The binder covered a patch of short strands, loops and helix edges on a Streptomyces protein with an alpha-L-arabinofuranosidase B arabinose-binding domain. Much of this surface was hydrophobic, with charged side chains scattered among the nonpolar ones. An 89-residue minibinder lay across it, presenting three strands and neighbouring loops.

Target sequence: MPDLSLSSNNFPDFYVIERVGDVDIAKIETDIDRGNATFGWSGLQLDFGETGQLQRAVAPLGFYLRIDPLDGFRVHGKFYTAIVDAAVKAEVLEESTFVLERAEIDPEQVSFHSVKFPDRFLRHRNFQLFAEPVSTPADLQDACFRIAAPLAQGR

Starting binder sequence: MKKYLLVGTLYKDGDPASIIVLLDEVDEEKIEKIKELLEKKAEEEELESILIEPYYDPDAEPSEETISFDPDESEEEIAKLALKKLREQ

Co-folded model of the target and the binder:
């Protein structure tokens, strides 16, 4: 499972960060921030066209970046490994699953295309992460991320 | 009353550790008191940089990754046992 961080292509000093359920982009200032901005991709490699999940790579573990359709498609850190009900677990997994794609606005960079909601991509809006349709050049900029080295040592 | 996770991340000599407390059927007042007690106890033990926040999670179940408590247990006992588990990591 490759570890990584994700910076915003149009706000390159801002990284995707998960802080006790909230997923945002933010400047990274502390050791806690570095840990909260370090994720693992569930695939074996970071290859375009692969499906996978983004999960925390630094404690607390077991949290996935999950699209919440009941909260305006806000992306949350969801404690996946604690889910016992098989139907709930499968639904949360699907809501946490993305296709890694070349970003339309900059094909050297990446976008995350929702598997469960195939008209939606991960994007930041007001420094928060959502899954939304992206159609305008401004939307496409917000959905473009840079894969970078992990900001903390995980696990 | 709701099911909450109280999720804590703290650092000891640069090493991250975490705590996940599963609290069923508690209100916001009890959660905030437990959080305050955990923060106070962590400061008394000179643990660095702590972030402890309640997190609503109706789908979480007891597991090896969580500490579960009866809603009738005192805030002080919950905070004490949670910190003990954190020290054992």
């Amino acid at each position: 499972m490759p570890d990584l961080s994700l910076s915003s292509n149009n706000f390159p000093d801002f990284y995707v960060i998960e802080r006790v359920g909230d997923v945002d982009i933010a400047k990274i200032e502390t050791d806690i921030d570095r840990g909260n901005a370090t994720f693992g991709w569930s695939g074996l490699q970071l290859d375009f066209g692969e499906t996978g999940q983004l999960q925390r790579a630094v404690a607390p573990l077991g949290f996935y970046l999950r699209i919440d359709p009941l909260d305006g498609f806000r992306v949350h850190g969801k404690f996946y490994t604690a889910i016992v009900d098989a139907a709930v677990k499968a639904e949360v997994l699907e809501e946490s699953t993305f296709v890694l794609e070349r970003a339309e606005i900059d094909p050297e960079q990446v976008s995350f295309h929702s598997v469960k909601f195939p008209d939606r991509f991960l994007r930041h809006r007001n420094f928060q992460l959502f899954a939304e349709p992206v159609s305008t050049p401004a939307d496409l900029q917000d959905a473009c991320f840079r894969i970078a080295a992990p900001l903390a040592q995980g696990r | 009353m709701k099911k909450y996770l109280l999720v804590g991340t703290l650092y000891k000599d640069g090493d991250p550790a975490s705590i996940i407390v599963l609290l069923d059927e508690v209100d916001e007042e009890k959660i905030e008191k437990i959080k305050e007690l955990l923060e106070k106890k962590a400061e008394e033990e000179e643990l660095e940089s702590i972030l402890i926040e309640p997190y609503y999670d109706p789908d979480a179940e007891p597991s090896e990754e969580t500490i579960s408590f009866d809603p009738d247990e005192s805030e002080e006992e919950i905070a004490k046992l949670a910190l003990k588990k954190l020290r054992e990591q």

All structures and binding outcomes here were predicted by computer, and none was measured. Each design was made from, and compared with, the best one so far, called the reference.

## Design 1: L5M

L5M came out behind the starting design in the prediction and was dropped. Leu5, on the binder's first strand, had rested against the target's Phe79. With methionine there, the model could not place the binder reliably. Both residues are hydrophobic, so the compact, branched shape of leucine may have suited the aromatic ring better than a longer, more flexible chain.

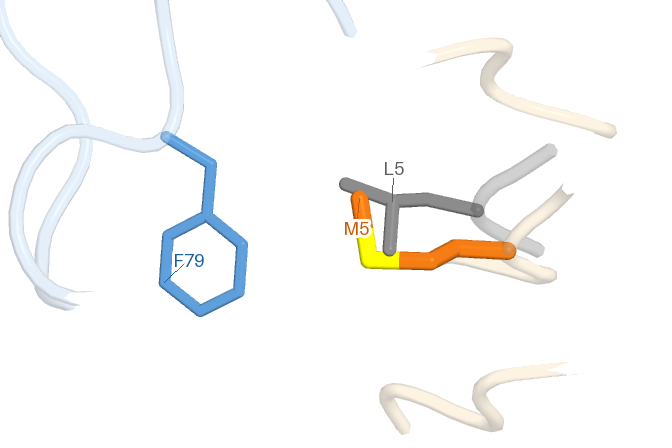
L5M beside the target's Phe79, with the old side chain in gray, the new one in orange and target residues in blue. These views use one predicted model apiece and draw its polar contacts as dashes; the text follows the consensus of the predictions, so the two can differ.

## Design 2: Y11L

With Y11L, the modelled interface improved, and this design became the reference. Tyr11, also on the first strand, had lain against the target's Asp31 and Ile32 and made a hydrogen bond to the Asp31 backbone. Leucine gave up that bond but kept both packing partners, while the binder's Leu51 gained contact with the target's Arg19. The hydrogen bond thus seemed dispensable, provided the side chain still covered this helix.

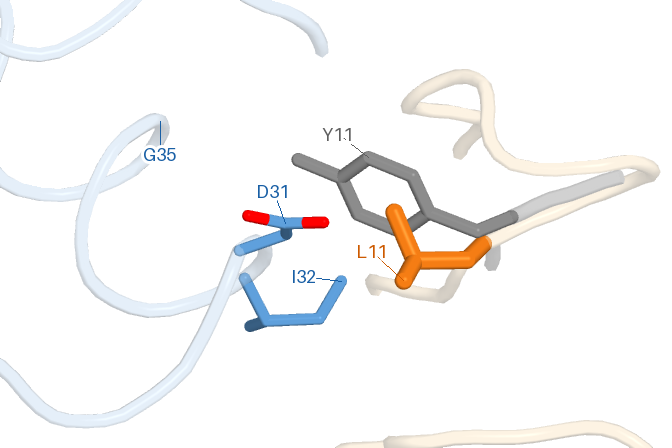
Y11L with the target's Asp31, Ile32 and Gly35.

## Design 3: S49D

S49D was predicted to be beneficial and was carried forward. Position 49 sat in a binder loop, where serine had touched the target's Ile32, and aspartate did the same. The contacts did not explain the gain. A more strongly polar residue may simply have suited this loop at the edge of the interface.

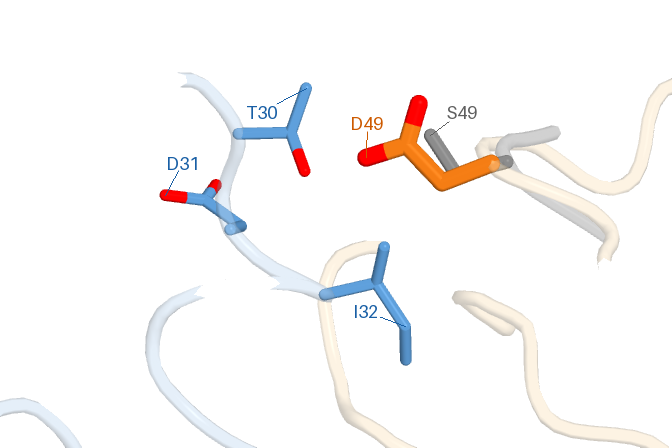
S49D with the target's Thr30, Asp31 and Ile32.

## Design 4: D49I

The calculation strongly disfavored D49I, so aspartate stayed. Asp49 had been in contact with the target's Ile32, which might make a second isoleucine look like a natural partner, yet the variant yielded no trustworthy binding arrangement. One possible reading was that the loop needed a polar residue, whatever its neighbour across the interface.

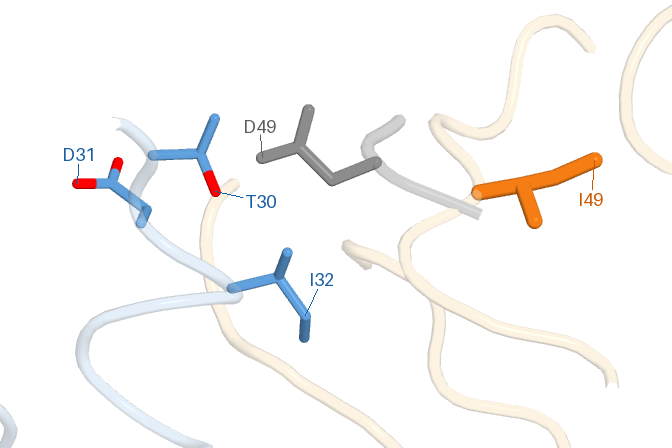
D49I laid onto the reference pose, with the target's Thr30, Asp31 and Ile32.

## Design 5: D57E

D57E fell far behind in the prediction and was discarded. Asp57, in the loop after the binder's third strand, had formed a salt bridge with the target's Lys78. Glutamate offered the same charge on a chain one methylene longer, but the binder's position became uncertain. This suggested that the site depended on the reach of the acid as well as its charge.

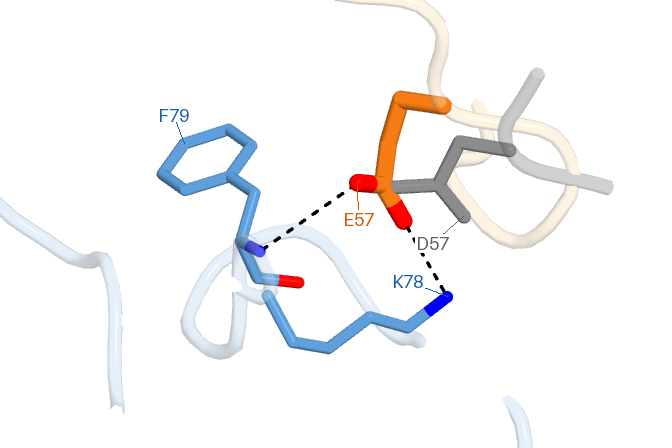
D57E with the target's Lys78 and Phe79.

## Design 6: P16F

P16F was favored by the calculation and entered the reference. Pro16, on the binder's second strand, had reached only the target's Val58. Phenylalanine kept that contact and extended to Asp31, Ile32, Gly35 and Ala152. Since glycine has no side chain, it can leave room for a ring to lie against a helix, and filling that space probably accounted for the gain.

Elsewhere, the binder's Val7 picked up contact with the target's Pro60. The binder's Asp49 also came close to the target's Asp31, a pairing of like charges that the design evidently tolerated.

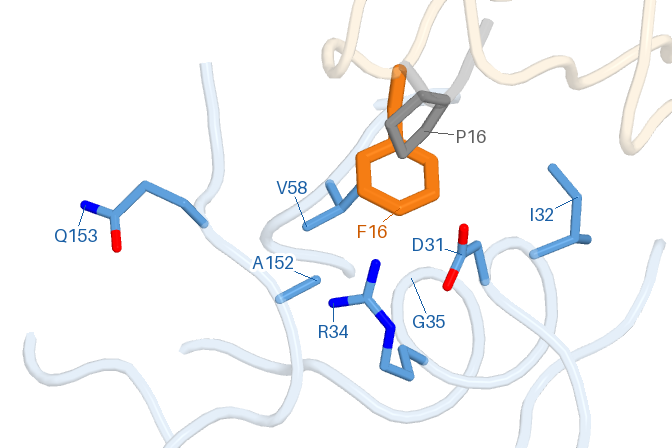
P16F with the target's Asp31, Ile32, Arg34, Gly35, Val58, Ala152 and Gln153.

## Design 7: D59E

The modelled interface deteriorated with D59E, and the mutation was not kept. The binder's loop residue Asp59 had made a salt bridge to the target's Lys78 and nestled against both that lysine and Val88. Glutamate retained the bridge and the Val88 contact but lost the close packing with Lys78. Farther away, the binder's Thr9 lost contact with the target's Pro60, as did its Asp49 with Ile32. The longer acid may have nudged the whole binder out of its best fit.

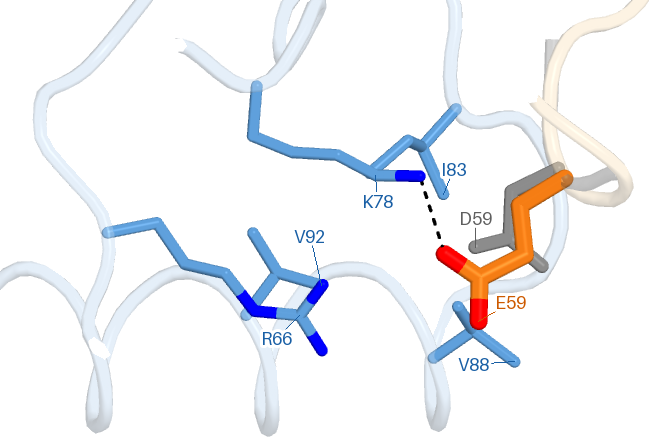
D59E with the target's Arg66, Lys78, Ile83, Val88 and Val92.

## Design 8: F16R

F16R was predicted to be strongly deleterious, and phenylalanine remained. The ring's contacts with the target's Asp31, Ile32, Gly35, Val58 and Ala152 all disappeared, leaving only a hydrogen bond from the backbone at binder position 16 to the target's Arg155. The binder's Asp49 no longer sat near Asp31, but any relief of repulsion did not compensate. Size alone appeared insufficient here, as a flexible, charged chain could not stand in for a flat hydrophobic ring.

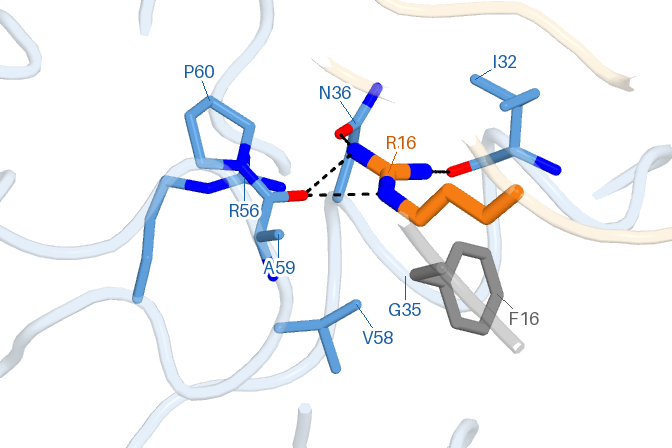
F16R with the target's Ile32, Gly35, Asn36, Arg56, Val58, Ala59 and Pro60.

## Design 9: L10I

L10I was disfavored by the calculation and left the reference unchanged. On the binder's first strand, both leucine and isoleucine only grazed the target's Ile32, so the contacts offered no explanation. Moving the side-chain branch closer to the backbone might have disturbed the binder's own packing.

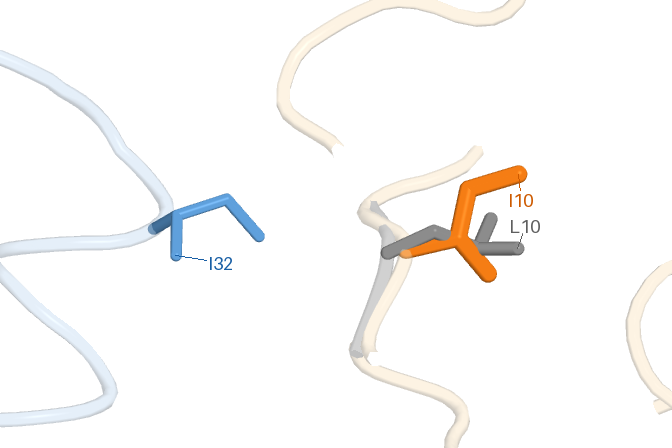
L10I with the target's Ile32.

## Design 10: A17M

A17M came out behind in the prediction and was set aside. Ala17, on the binder's second strand, had made only marginal contact with the target's Ala59, and methionine did no more despite its length. Meanwhile, the binder's Val7 lost its contact with the target's Pro60. The added bulk may have shifted the strands without buying any useful interaction.

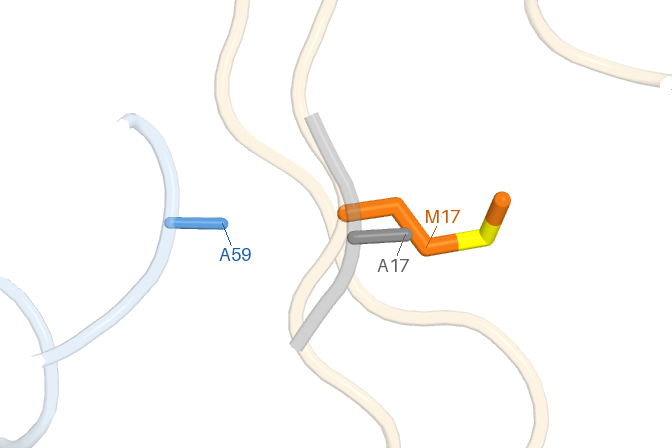
A17M with the target's Ala59.

## Design 11: D49A

With D49A, the modelled interface deteriorated sharply, and aspartate was again retained. Alanine removed the like-charge pairing with the target's Asp31, but it also lost the contact with Ile32 and found no consistent partner of its own. A small and a large nonpolar residue had now both fared badly in this binder loop, which pointed to a need for polarity.

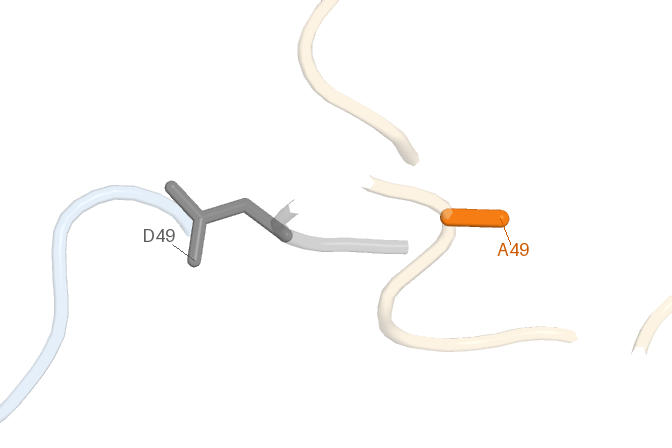
D49A, with the reference binder laid onto the new pose and no target residue close enough to be drawn.

## Design 12: E61K

The prediction put E61K far behind the reference, and it went no further. The binder's loop residue Glu61 had leaned on the target's Val84 and made a backbone-to-backbone hydrogen bond with Ala82. Lysine could in principle make both interactions, yet the model found no dependable placement for the binder. Those contacts did not explain the loss, although reversing the charge may have unsettled this acidic loop or weakened its attraction to the region around the target's Lys78.

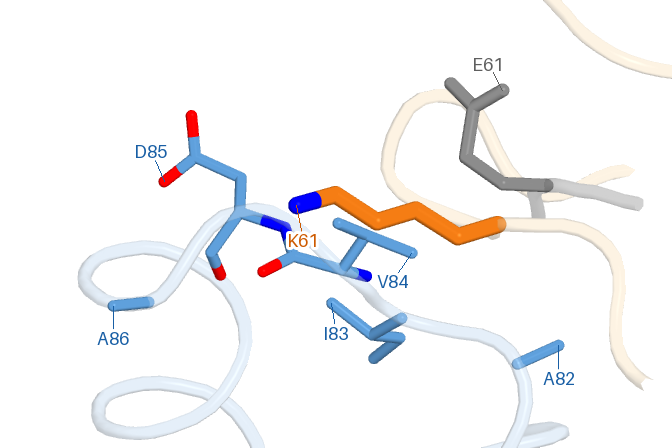
E61K laid onto the reference pose, with the target's Ala82, Ile83, Val84, Asp85 and Ala86.

## Design 13: L11Y+P54I

L11Y+P54I came out ahead in the prediction, and both mutations were carried forward. By this stage the binder's Leu11 touched only the target's Asp31, whereas the restored tyrosine covered Ile32 as well, without its original hydrogen bond. On the third strand, Pro54 had just brushed the target's Val20, and isoleucine made no persistent contact.

The flanking binder residues changed their interactions, however. Glu53 gained a hydrogen bond to the backbone of the target's Val20, and Tyr55 gained one to Glu18 while losing its bond to the Gly77 backbone. The binder's Val7 and Thr9 lost contact with Val20 and Pro60, respectively.

Replacing proline restores a backbone NH and may have let the strand settle differently. Still, neither mutation could be credited alone, particularly as leucine had been preferred to tyrosine in an earlier background.

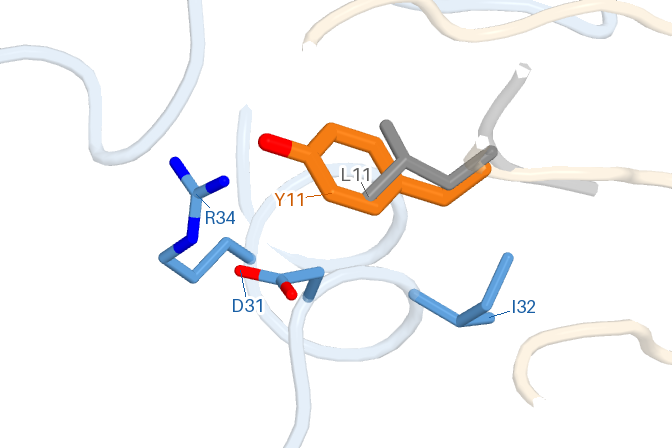
L11Y with the target's Asp31, Ile32 and Arg34.

## Design 14: D49Q

D49Q was predicted to be neutral, so the reference kept aspartate. In place of the like-charge pairing, glutamine made hydrogen bonds to the side chain and backbone of the target's Asp31 and lay against Asp31 and Ile32. These extra contacts brought no clear advantage. Across the series, this binder loop seemed to prefer a polar residue larger than serine, with no requirement for negative charge.

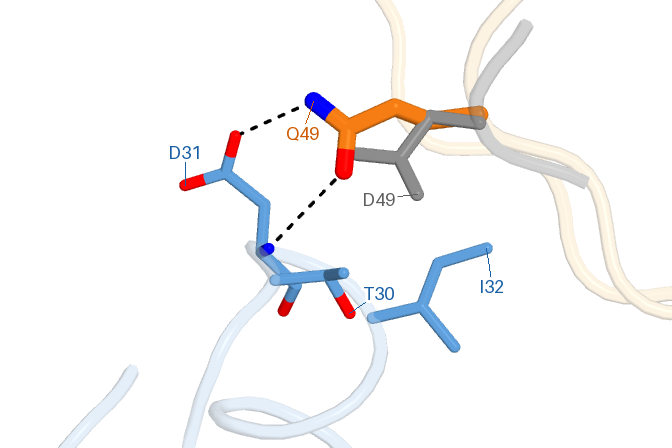
D49Q with the target's Thr30, Asp31 and Ile32.

## Design 15: I20T

I20T was predicted to be deleterious and was not adopted. Ile20, on the binder's second strand, had spanned the target's Pro60 and Phe79. The smaller, more polar threonine reached only Phe79, and a new contact between the binder's Leu5 and the target's Phe63 did not make up the difference. The position apparently needed enough hydrophobic bulk to cover both rings.

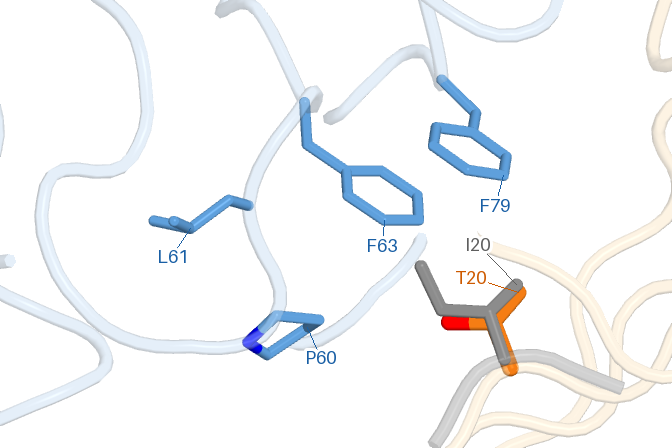
I20T with the target's Pro60, Leu61, Phe63 and Phe79.

## Design 16: T9N+F16Q

The calculation heavily disfavored T9N+F16Q, and neither mutation was kept. Thr9, on the binder's first strand, had rested on the target's Ile32, while Phe16 on the second had covered Asp31, Gly35, Val58 and Ala152. With polar amides at both positions, no reliable complex emerged. Losing the ring was a plausible cause, given F16R, but the two effects could not be separated.

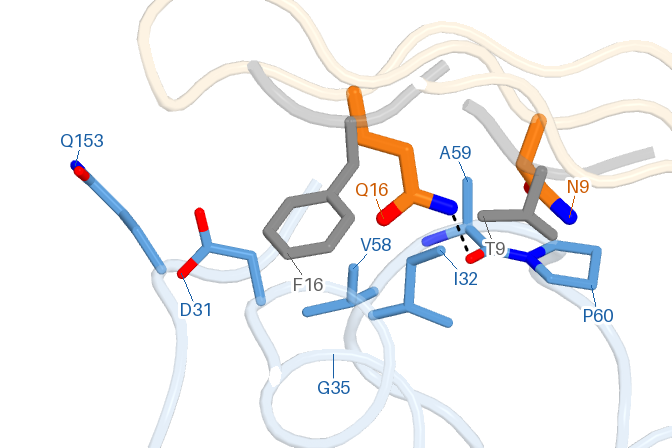
T9N+F16Q with the target's Asp31, Ile32, Gly35, Val58, Ala59, Pro60 and Gln153.

## What the predictions favored

The best design overall was design 13, which came out far ahead of the start and had a confidently modelled interface. It differed by P16F+S49D+P54I, with position 11 back at tyrosine.

Final binder sequence: MKKYLLVGTLYKDGDFASIIVLLDEVDEEKIEKIKELLEKKAEEEELEDILIEIYYDPDAEPSEETISFDPDESEEEIAKLALKKLREQ

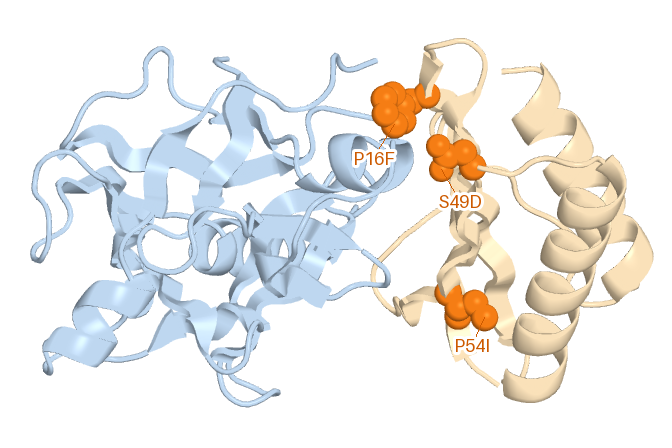
The whole final complex, with the target in pale blue, the binder in pale orange and the side chains that differ from the start as orange spheres.

The predictions favored a hydrophobic strand face on the binder, with Leu5 against the target's Phe79, Ile20 across Pro60 and Phe79, and an aromatic ring at position 16 between Gly35 and Val58. The target's Asp31 and Ile32 were well covered by leucine or tyrosine at binder position 11, depending on the background, and by a polar aspartate or glutamine at position 49. The binder's Glu53 and Tyr55, never themselves mutated, supplied hydrogen bonds around the target's Glu18, Val20 and Gly21, next to an Ile54 that was favored only as part of a pair.

At the target's Lys78, the calculation preferred short aspartates at binder positions 57 and 59, with glutamate retained at 61. It argued against lengthening those aspartates, reversing the charge at 61, putting nonpolar residues at 49, or making positions 16 and 20 polar. Even the mild hydrophobic swaps at positions 5 and 10, and added bulk at 17, were predicted to weaken binding.